Biochemist: The target is the KEOPS complex Pcc1-like subunit from Haloarcula: MTAPHQTRLTAEYSSADRARAIEQSIRPEINDIEGDRTTARLSRDGQRVELTVAASDLVALRAGINTWLTLRGVAENALVGRK

The starting design is a 67-residue minibinder: DRLRVKIEIDDLDMSNGRVVRRVAAIRADAITILRQQGYRVRARTVIQPLARPGFARVFHNFIRDPN

Structure prediction before any mutation:
């Protein structure tokens, strides 16, 4: 029996430096997504930041996705919205 | 700086009404969160049927334009 649900969440930025800053802002918070019912892997390829989430059910998956979207938005606001 | 957000969920039993509702809630939550962050969000959902009857892969794609 495998983990029944996994998802791929991506966001693309205007530069690799910006994507790296966003990734570094989110990485310490990855523990808020991971738990007994979820695993998460954060990666960056150039201008693209990617989170893969595997969850035992869609309720847990929904919570993980919402957390990532929120953290991403806060990081973007702190790094770009001021300029 | 143009944000493209993609949520891909694999191996869903879309014959199950609970699954359908929960997949829709993920899309609705994403729209709400992105709009709270000040983005004008366009969303497109694609359902790709799998070989196993009733099962599908679902893509929620979100594109924003800066204000």
């Amino acid at each position: 029996m495998t983990a029944p649900h996994q998802t791929r969440l991506t966001a693309e930025y205007s530069s690799a430096d910006r994507a790296r800053a966003i990734e570094q802002s989110i990485r310490p918070e990855i523990n808020d997504i991971e738990g007994d019912r979820t695993t998460a892997r954060l990666s960056r390829d150039g201008q693209r930041v990617e989170l893969t989430v595997a969850a035992s059910d869609l309720v847990a998956l929904r919570a993980g996705i919402n957390t990532w979207l929120t953290l991403r938005g806060v990081a973007e606001n702190a790094l770009v919205g001021r300029k | 700086d143009r944000l493209r957000v993609k949520i891909e969920i694999d191996d869903l039993d879309m014959s199950n009404g609970r699954v359908v509702r929960r997949v829709a809630a993920i899309r609705a939550d994403a729209i709400t969160i992105l709009r709270q962050q000040g983005y004008r969000v366009r969303a497109r959902t694609v359902i790709q049927p799998l070989a196993r009857p009733g099962f599908a892969r679902v893509f929620h794609n979100f594109i924003r334009d800066p204000n």

Where do they meet?

Structural biologist: The binder's first strand runs beside the target's N-terminal strand, while its first helix lies across the target helix bearing Leu58, Arg62, Asn66 and Leu69. All structures and binding effects here are computed, so experiments could disagree.

Biochemist: What happens in the first trial, with binder replacements Q37D and Y39S?

Structural biologist: The variant is predicted to bind far worse than the start, our baseline. In the original loop, Gln37 hydrogen-bonds to target Arg72 and the Leu69 backbone, and Tyr39 to target Glu76. Shorter side chains may not reach, but the variant cannot be placed reliably.

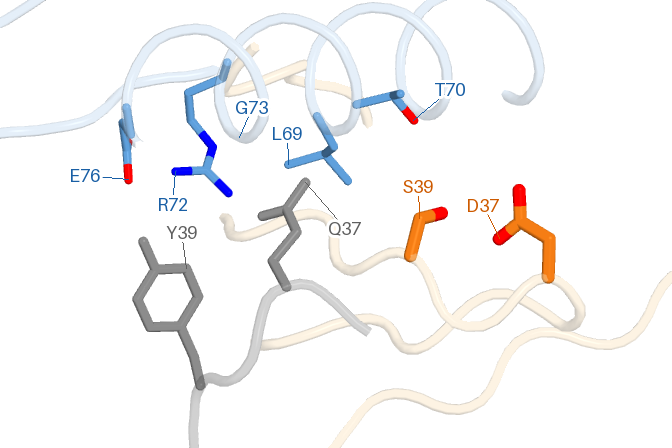
Q37D and Y39S overlaid on the baseline pose near target Leu69, Arg72 and Glu76, with old side chains gray, new ones orange and target residues blue. Each close-up shows one of several predicted models, with close polar atoms joined by dashes; the text follows the consensus of the predictions, so the two can differ.

Biochemist: And I26N with D29S?

Structural biologist: The predicted effect is strongly negative. On the baseline's helix, Ile26 rests against target Arg62, while Asp29 forms a salt bridge with that arginine and a hydrogen bond with target Asn66. Removing both hydrophobic surface and charge may undermine this patch, though the new arrangement is uncertain.

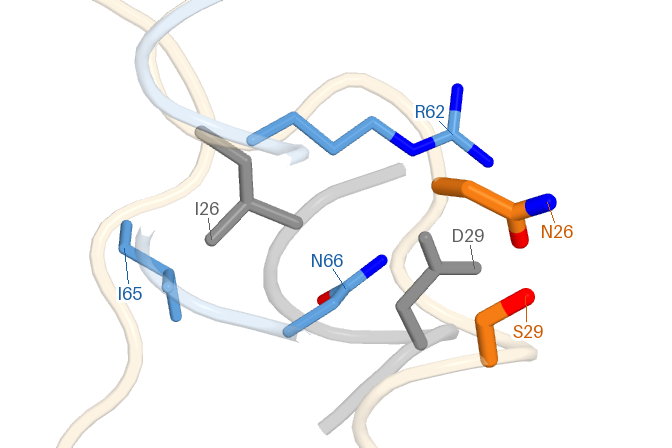
I26N and D29S overlaid on the baseline pose near target Arg62, Ile65 and Asn66.

Biochemist: What about I9K and I26F?

Structural biologist: They underperform badly in silico, with no dependable pose. Lysine puts charge where the strand's Ile9 meets target Leu61, and phenylalanine adds bulk where Ile26 meets target Arg62. Either could be responsible.

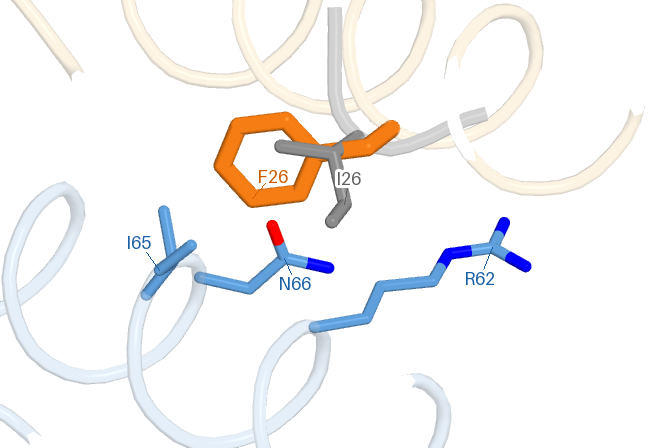
I26F overlaid on the baseline pose near target Arg62, Ile65 and Asn66.

Biochemist: How do E8L and A30R fare?

Structural biologist: Predicted binding is much worse. The strand's Glu8 has a backbone hydrogen bond to target Thr7, and the helix's Ala30 grazes target Leu69. Arginine might crowd that spot, but no trustworthy pose shows this.

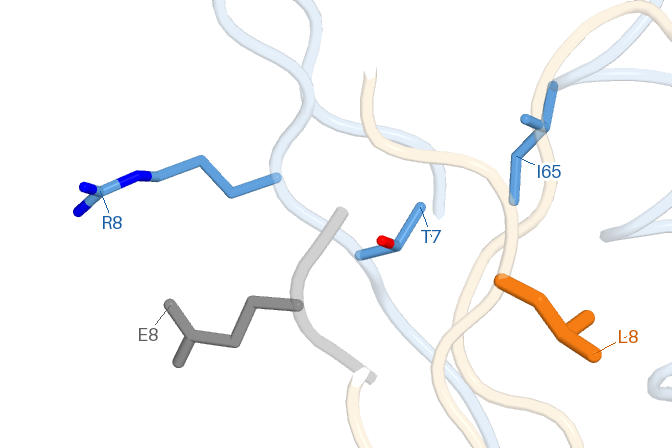
E8L overlaid on the baseline pose near target Thr7, Arg8 and Ile65.

Biochemist: And L12N with I26Q?

Structural biologist: The pair underperforms in silico. Loop residue Leu12 covers target Leu58, whereas Asn12 finds no lasting partner. Gln26 still touches target Arg62 and adds Ile65, but polar amides probably suit these largely nonpolar contacts less well.

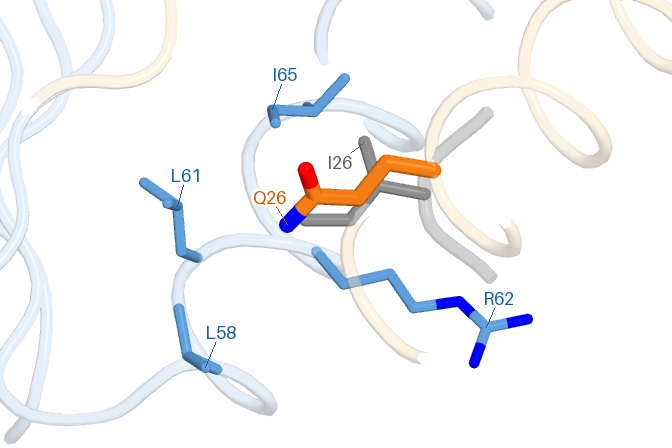
I26Q with target Leu58, Leu61, Arg62 and Ile65.

Biochemist: What do R22E and Y39F do?

Structural biologist: They are predicted to bind better, giving a new baseline. On the helix, Glu22 keeps arginine's contacts with target Leu58 and Val59 and adds a salt bridge to Arg62. Phe39 gives up the hydrogen bond to target Glu76, while backbone bonds appear at target Gln6 and Glu12. Charge matching plausibly helps, though neither replacement is tested alone.

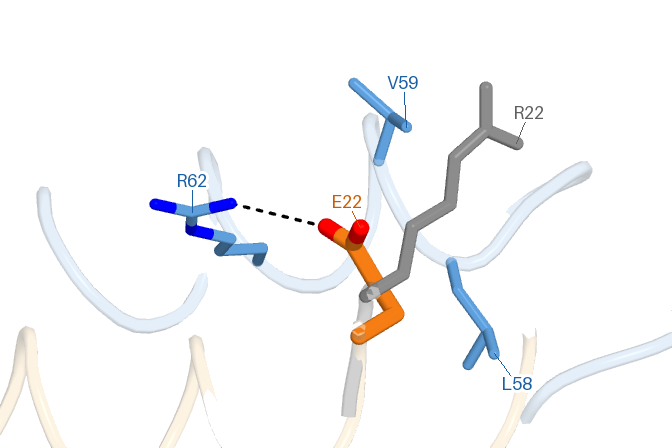
R22E with target Leu58, Val59 and Arg62.

Biochemist: How about L34Y and R64Y?

Structural biologist: Their predicted effect is negative. Tyr34, on the helix, meets target Leu69 more fully than leucine does. On the third strand, Tyr64 trades arginine's salt bridge with target Glu76 for packing and a hydrogen bond with target Arg72. That bridge may be worth more than the additions.

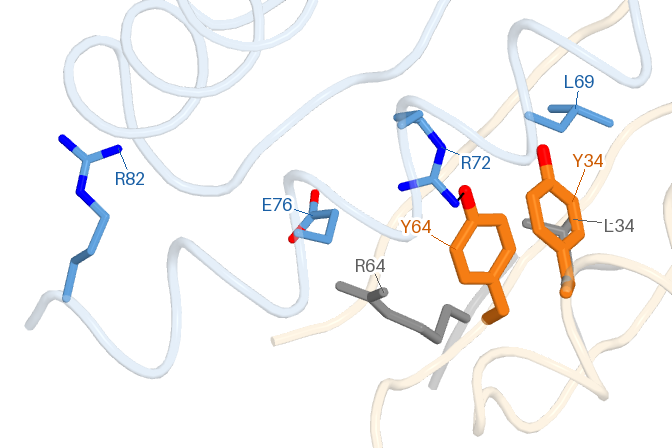
R64Y and L34Y with target Leu69, Arg72 and Glu76.

Biochemist: And E8T with D29S?

Structural biologist: This variant is predicted to bind worse. Thr8 retains backbone pairing with target Arg8 but loses the salt bridge Glu8 makes to it. Ser29 likewise keeps a hydrogen bond to target Asn66 but loses the bridge to Arg62. Hydrogen bonds alone seem a poor substitute for the charges.

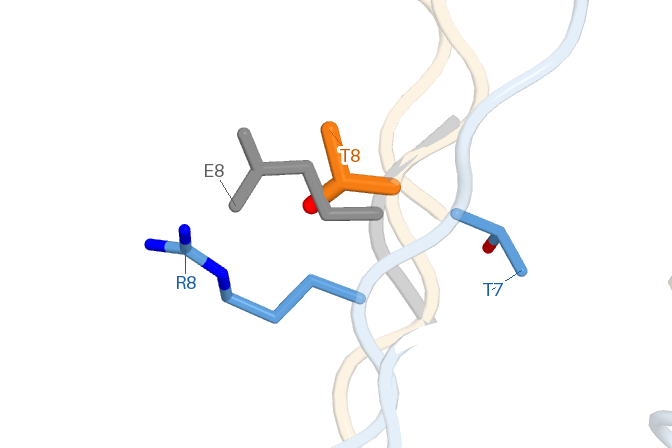
E8T with target Thr7 and Arg8.

Biochemist: What comes of I9M and Q37N?

Structural biologist: The design outperforms the baseline in silico and takes its place. Ile9 only skims target Leu61 in the outgoing baseline, while the longer, flexible Met9 settles against it. Asn37 gives up glutamine's bonds to target Leu69 and Arg72 and just brushes Asn77. Better packing may explain the gain, but either replacement could contribute.

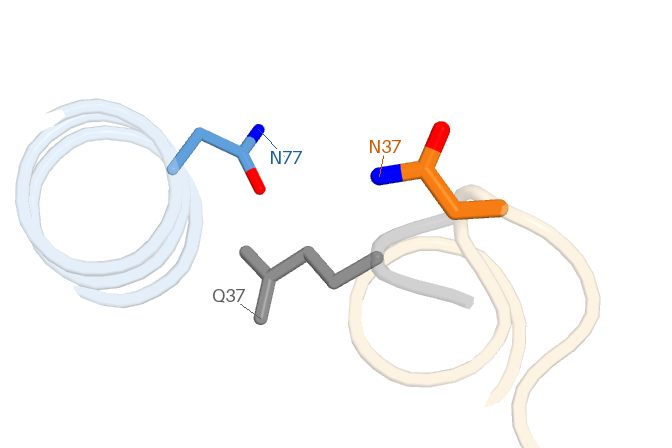
Q37N near target Asn77, with the old binder overlaid on the new pose.

Biochemist: And M9Y with A30W?

Structural biologist: The predicted effect is sharply negative. Tyr9 loses most of methionine's contact with target Leu61. Trp30 reaches target Leu9, Ile65, Trp68 and Leu69, far beyond alanine, yet binder Ile7 loses target Ile65. The large rings may disturb neighbouring packing.

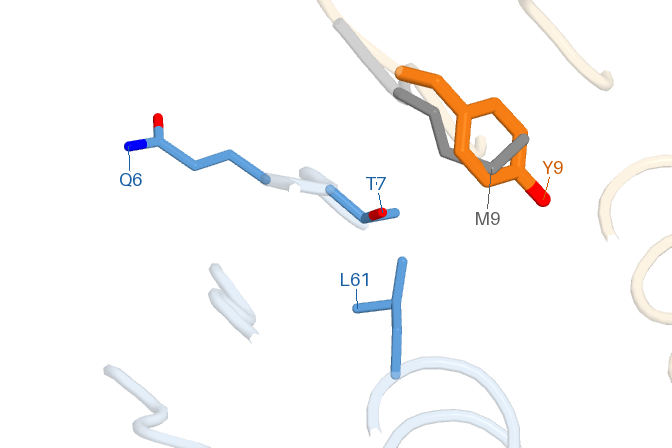
M9Y with target Gln6, Thr7 and Leu61.

Biochemist: What about D10E and L34E?

Structural biologist: They underperform in silico. In the loop, Glu10 moves a backbone bond from target His5 to Gln6 and bridges to Arg8. Glu34 replaces leucine's glancing contacts with a salt bridge to target Arg72, which binder Leu3 stops touching. These contacts do not readily explain the decline.

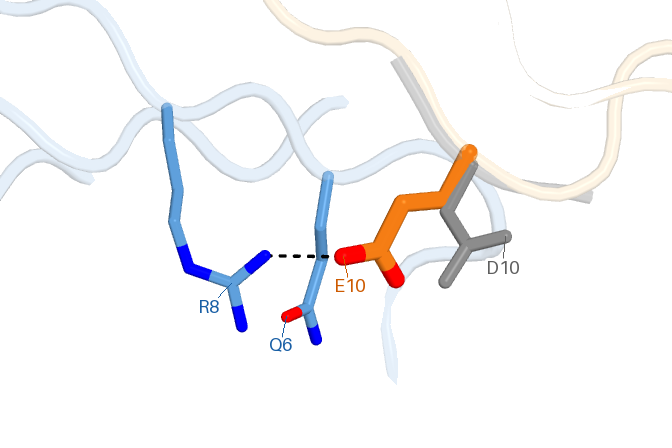
D10E with target Gln6 and Arg8.

Biochemist: How do D1P and L3A compare?

Structural biologist: They are predicted to bind worse. At the binder's tip, proline loses aspartate's hydrogen bond to target Ser14 and salt bridge to Arg18. Ala3 appears too small to reproduce leucine's packing against target Ala11, Tyr13 and Arg72.

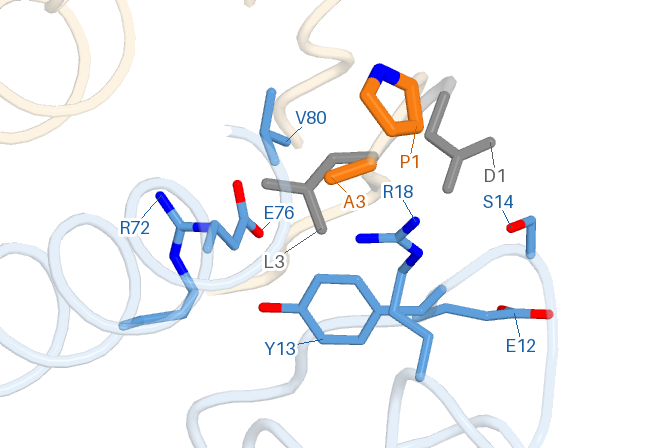
L3A and D1P with target Tyr13, Ser14, Arg18 and Arg72.

Biochemist: And K6R with I7V?

Structural biologist: The predicted effect is positive, and both join the baseline. Arg6 pairs its backbone with target Arg8, whereas Lys6 pairs with target Thr10, suggesting that the strand slides by two residues. Val7 keeps target Ile65 and exchanges Leu9 for Thr7. The shifted alignment may fit better, though which replacement drives it is unclear.

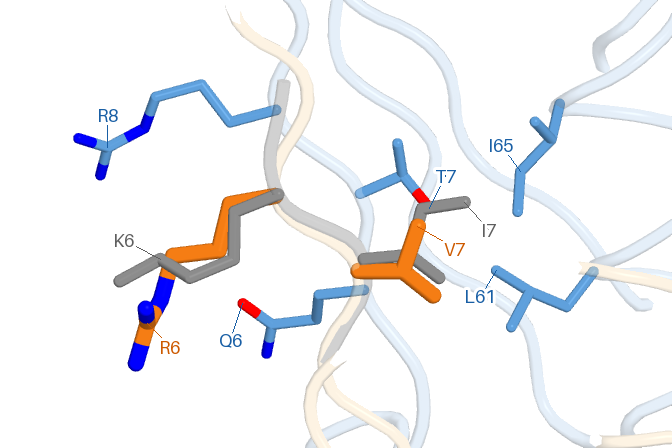
I7V and K6R near target Thr7, Arg8 and Ile65, with the old binder overlaid on the new pose.

Biochemist: What happens with E8T and I26F?

Structural biologist: The variant underperforms heavily in silico. Thr8 preserves the backbone bond, now to target Gln6. Phe26 extends beyond target Arg62 to Leu61 and Ile65, but binder Val7 loses target Ile65, and binder Leu12 loses target Leu58. The ring may displace its neighbours.

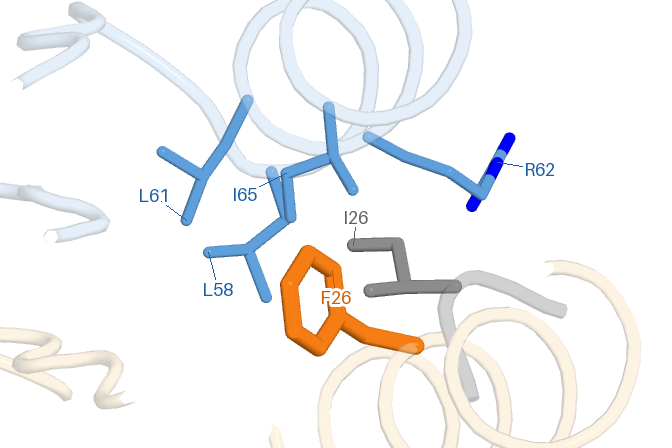
I26F with target Leu58, Leu61, Arg62 and Ile65.

Biochemist: And L12A with L34H?

Structural biologist: Predicted binding is far worse. Ala12 no longer reaches target Leu58, and His34 swaps leucine's packing against target Leu69 for a hydrogen bond to Arg72. Binder Asp10 also loses contacts with target Pro4 and His5. Reduced hydrophobic cover is a likely cause.

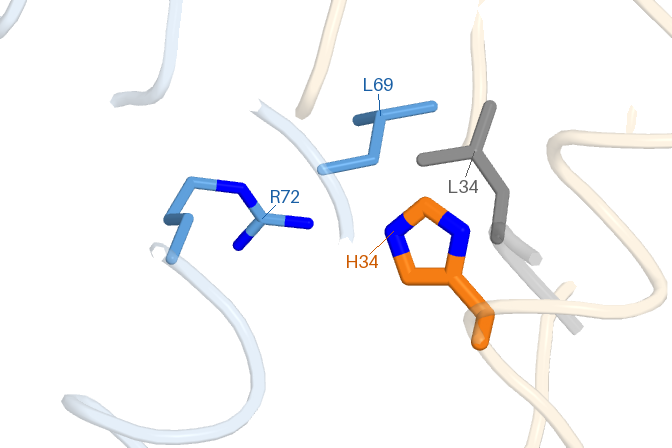
L34H with target Leu69 and Arg72.

Biochemist: What about M9I and N37Q?

Structural biologist: Restoring these starting residues has a large negative predicted effect. Ile9 touches target Leu61, while Met9 also reaches target Leu58. Gln37 regains its bonds to target Leu69 and Arg72 in place of asparagine's bond to Asn77. Backbone bonds to target Pro4 and Gln6 disappear, so the original pair may fit the shifted strand poorly.

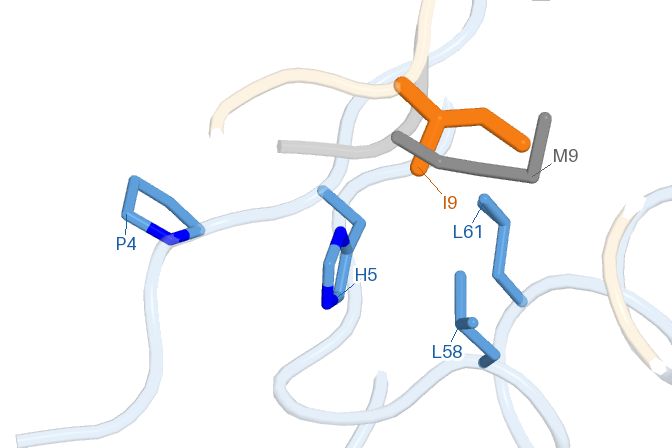
M9I with target Pro4, His5, Leu58 and Leu61.

Biochemist: Which design is best overall?

Structural biologist: The one carrying K6R, I7V, I9M, R22E, Q37N and Y39F, which has a confidently modelled interface and is predicted to bind far better than the start: DRLRVRVEMDDLDMSNGRVVREVAAIRADAITILRQNGFRVRARTVIQPLARPGFARVFHNFIRDPN

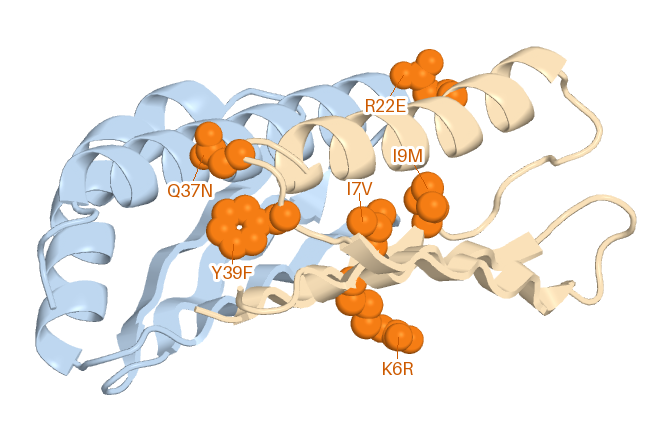
The final complex, with the target pale blue, the binder pale orange and side chains that differ from the start as orange spheres.

Biochemist: So what does this target want from a binder?

Structural biologist: The predictions favor a strand paired backbone to backbone along target Pro4 to Glu12, with moderately sized hydrophobic side chains at binder positions 3, 5 and 7 and flexible methionine at 9. Binder Leu12 covers target Leu58, binder Ile26 lies against target Arg62, and binder Ile33 and Leu34 cover target Leu69.

They also favor matched charges: binder Glu22 and Asp29 around target Arg62, binder Asp1 by target Arg18, and binder Arg64 by target Glu76. A short amide at binder position 37 suits target Asn77.

They disfavor aromatic bulk at binder positions 9, 26 and 30, small or polar substitutes for the interface leucines and isoleucines, and loss of those salt bridges. Because replacements come in pairs, each single-position preference remains an inference.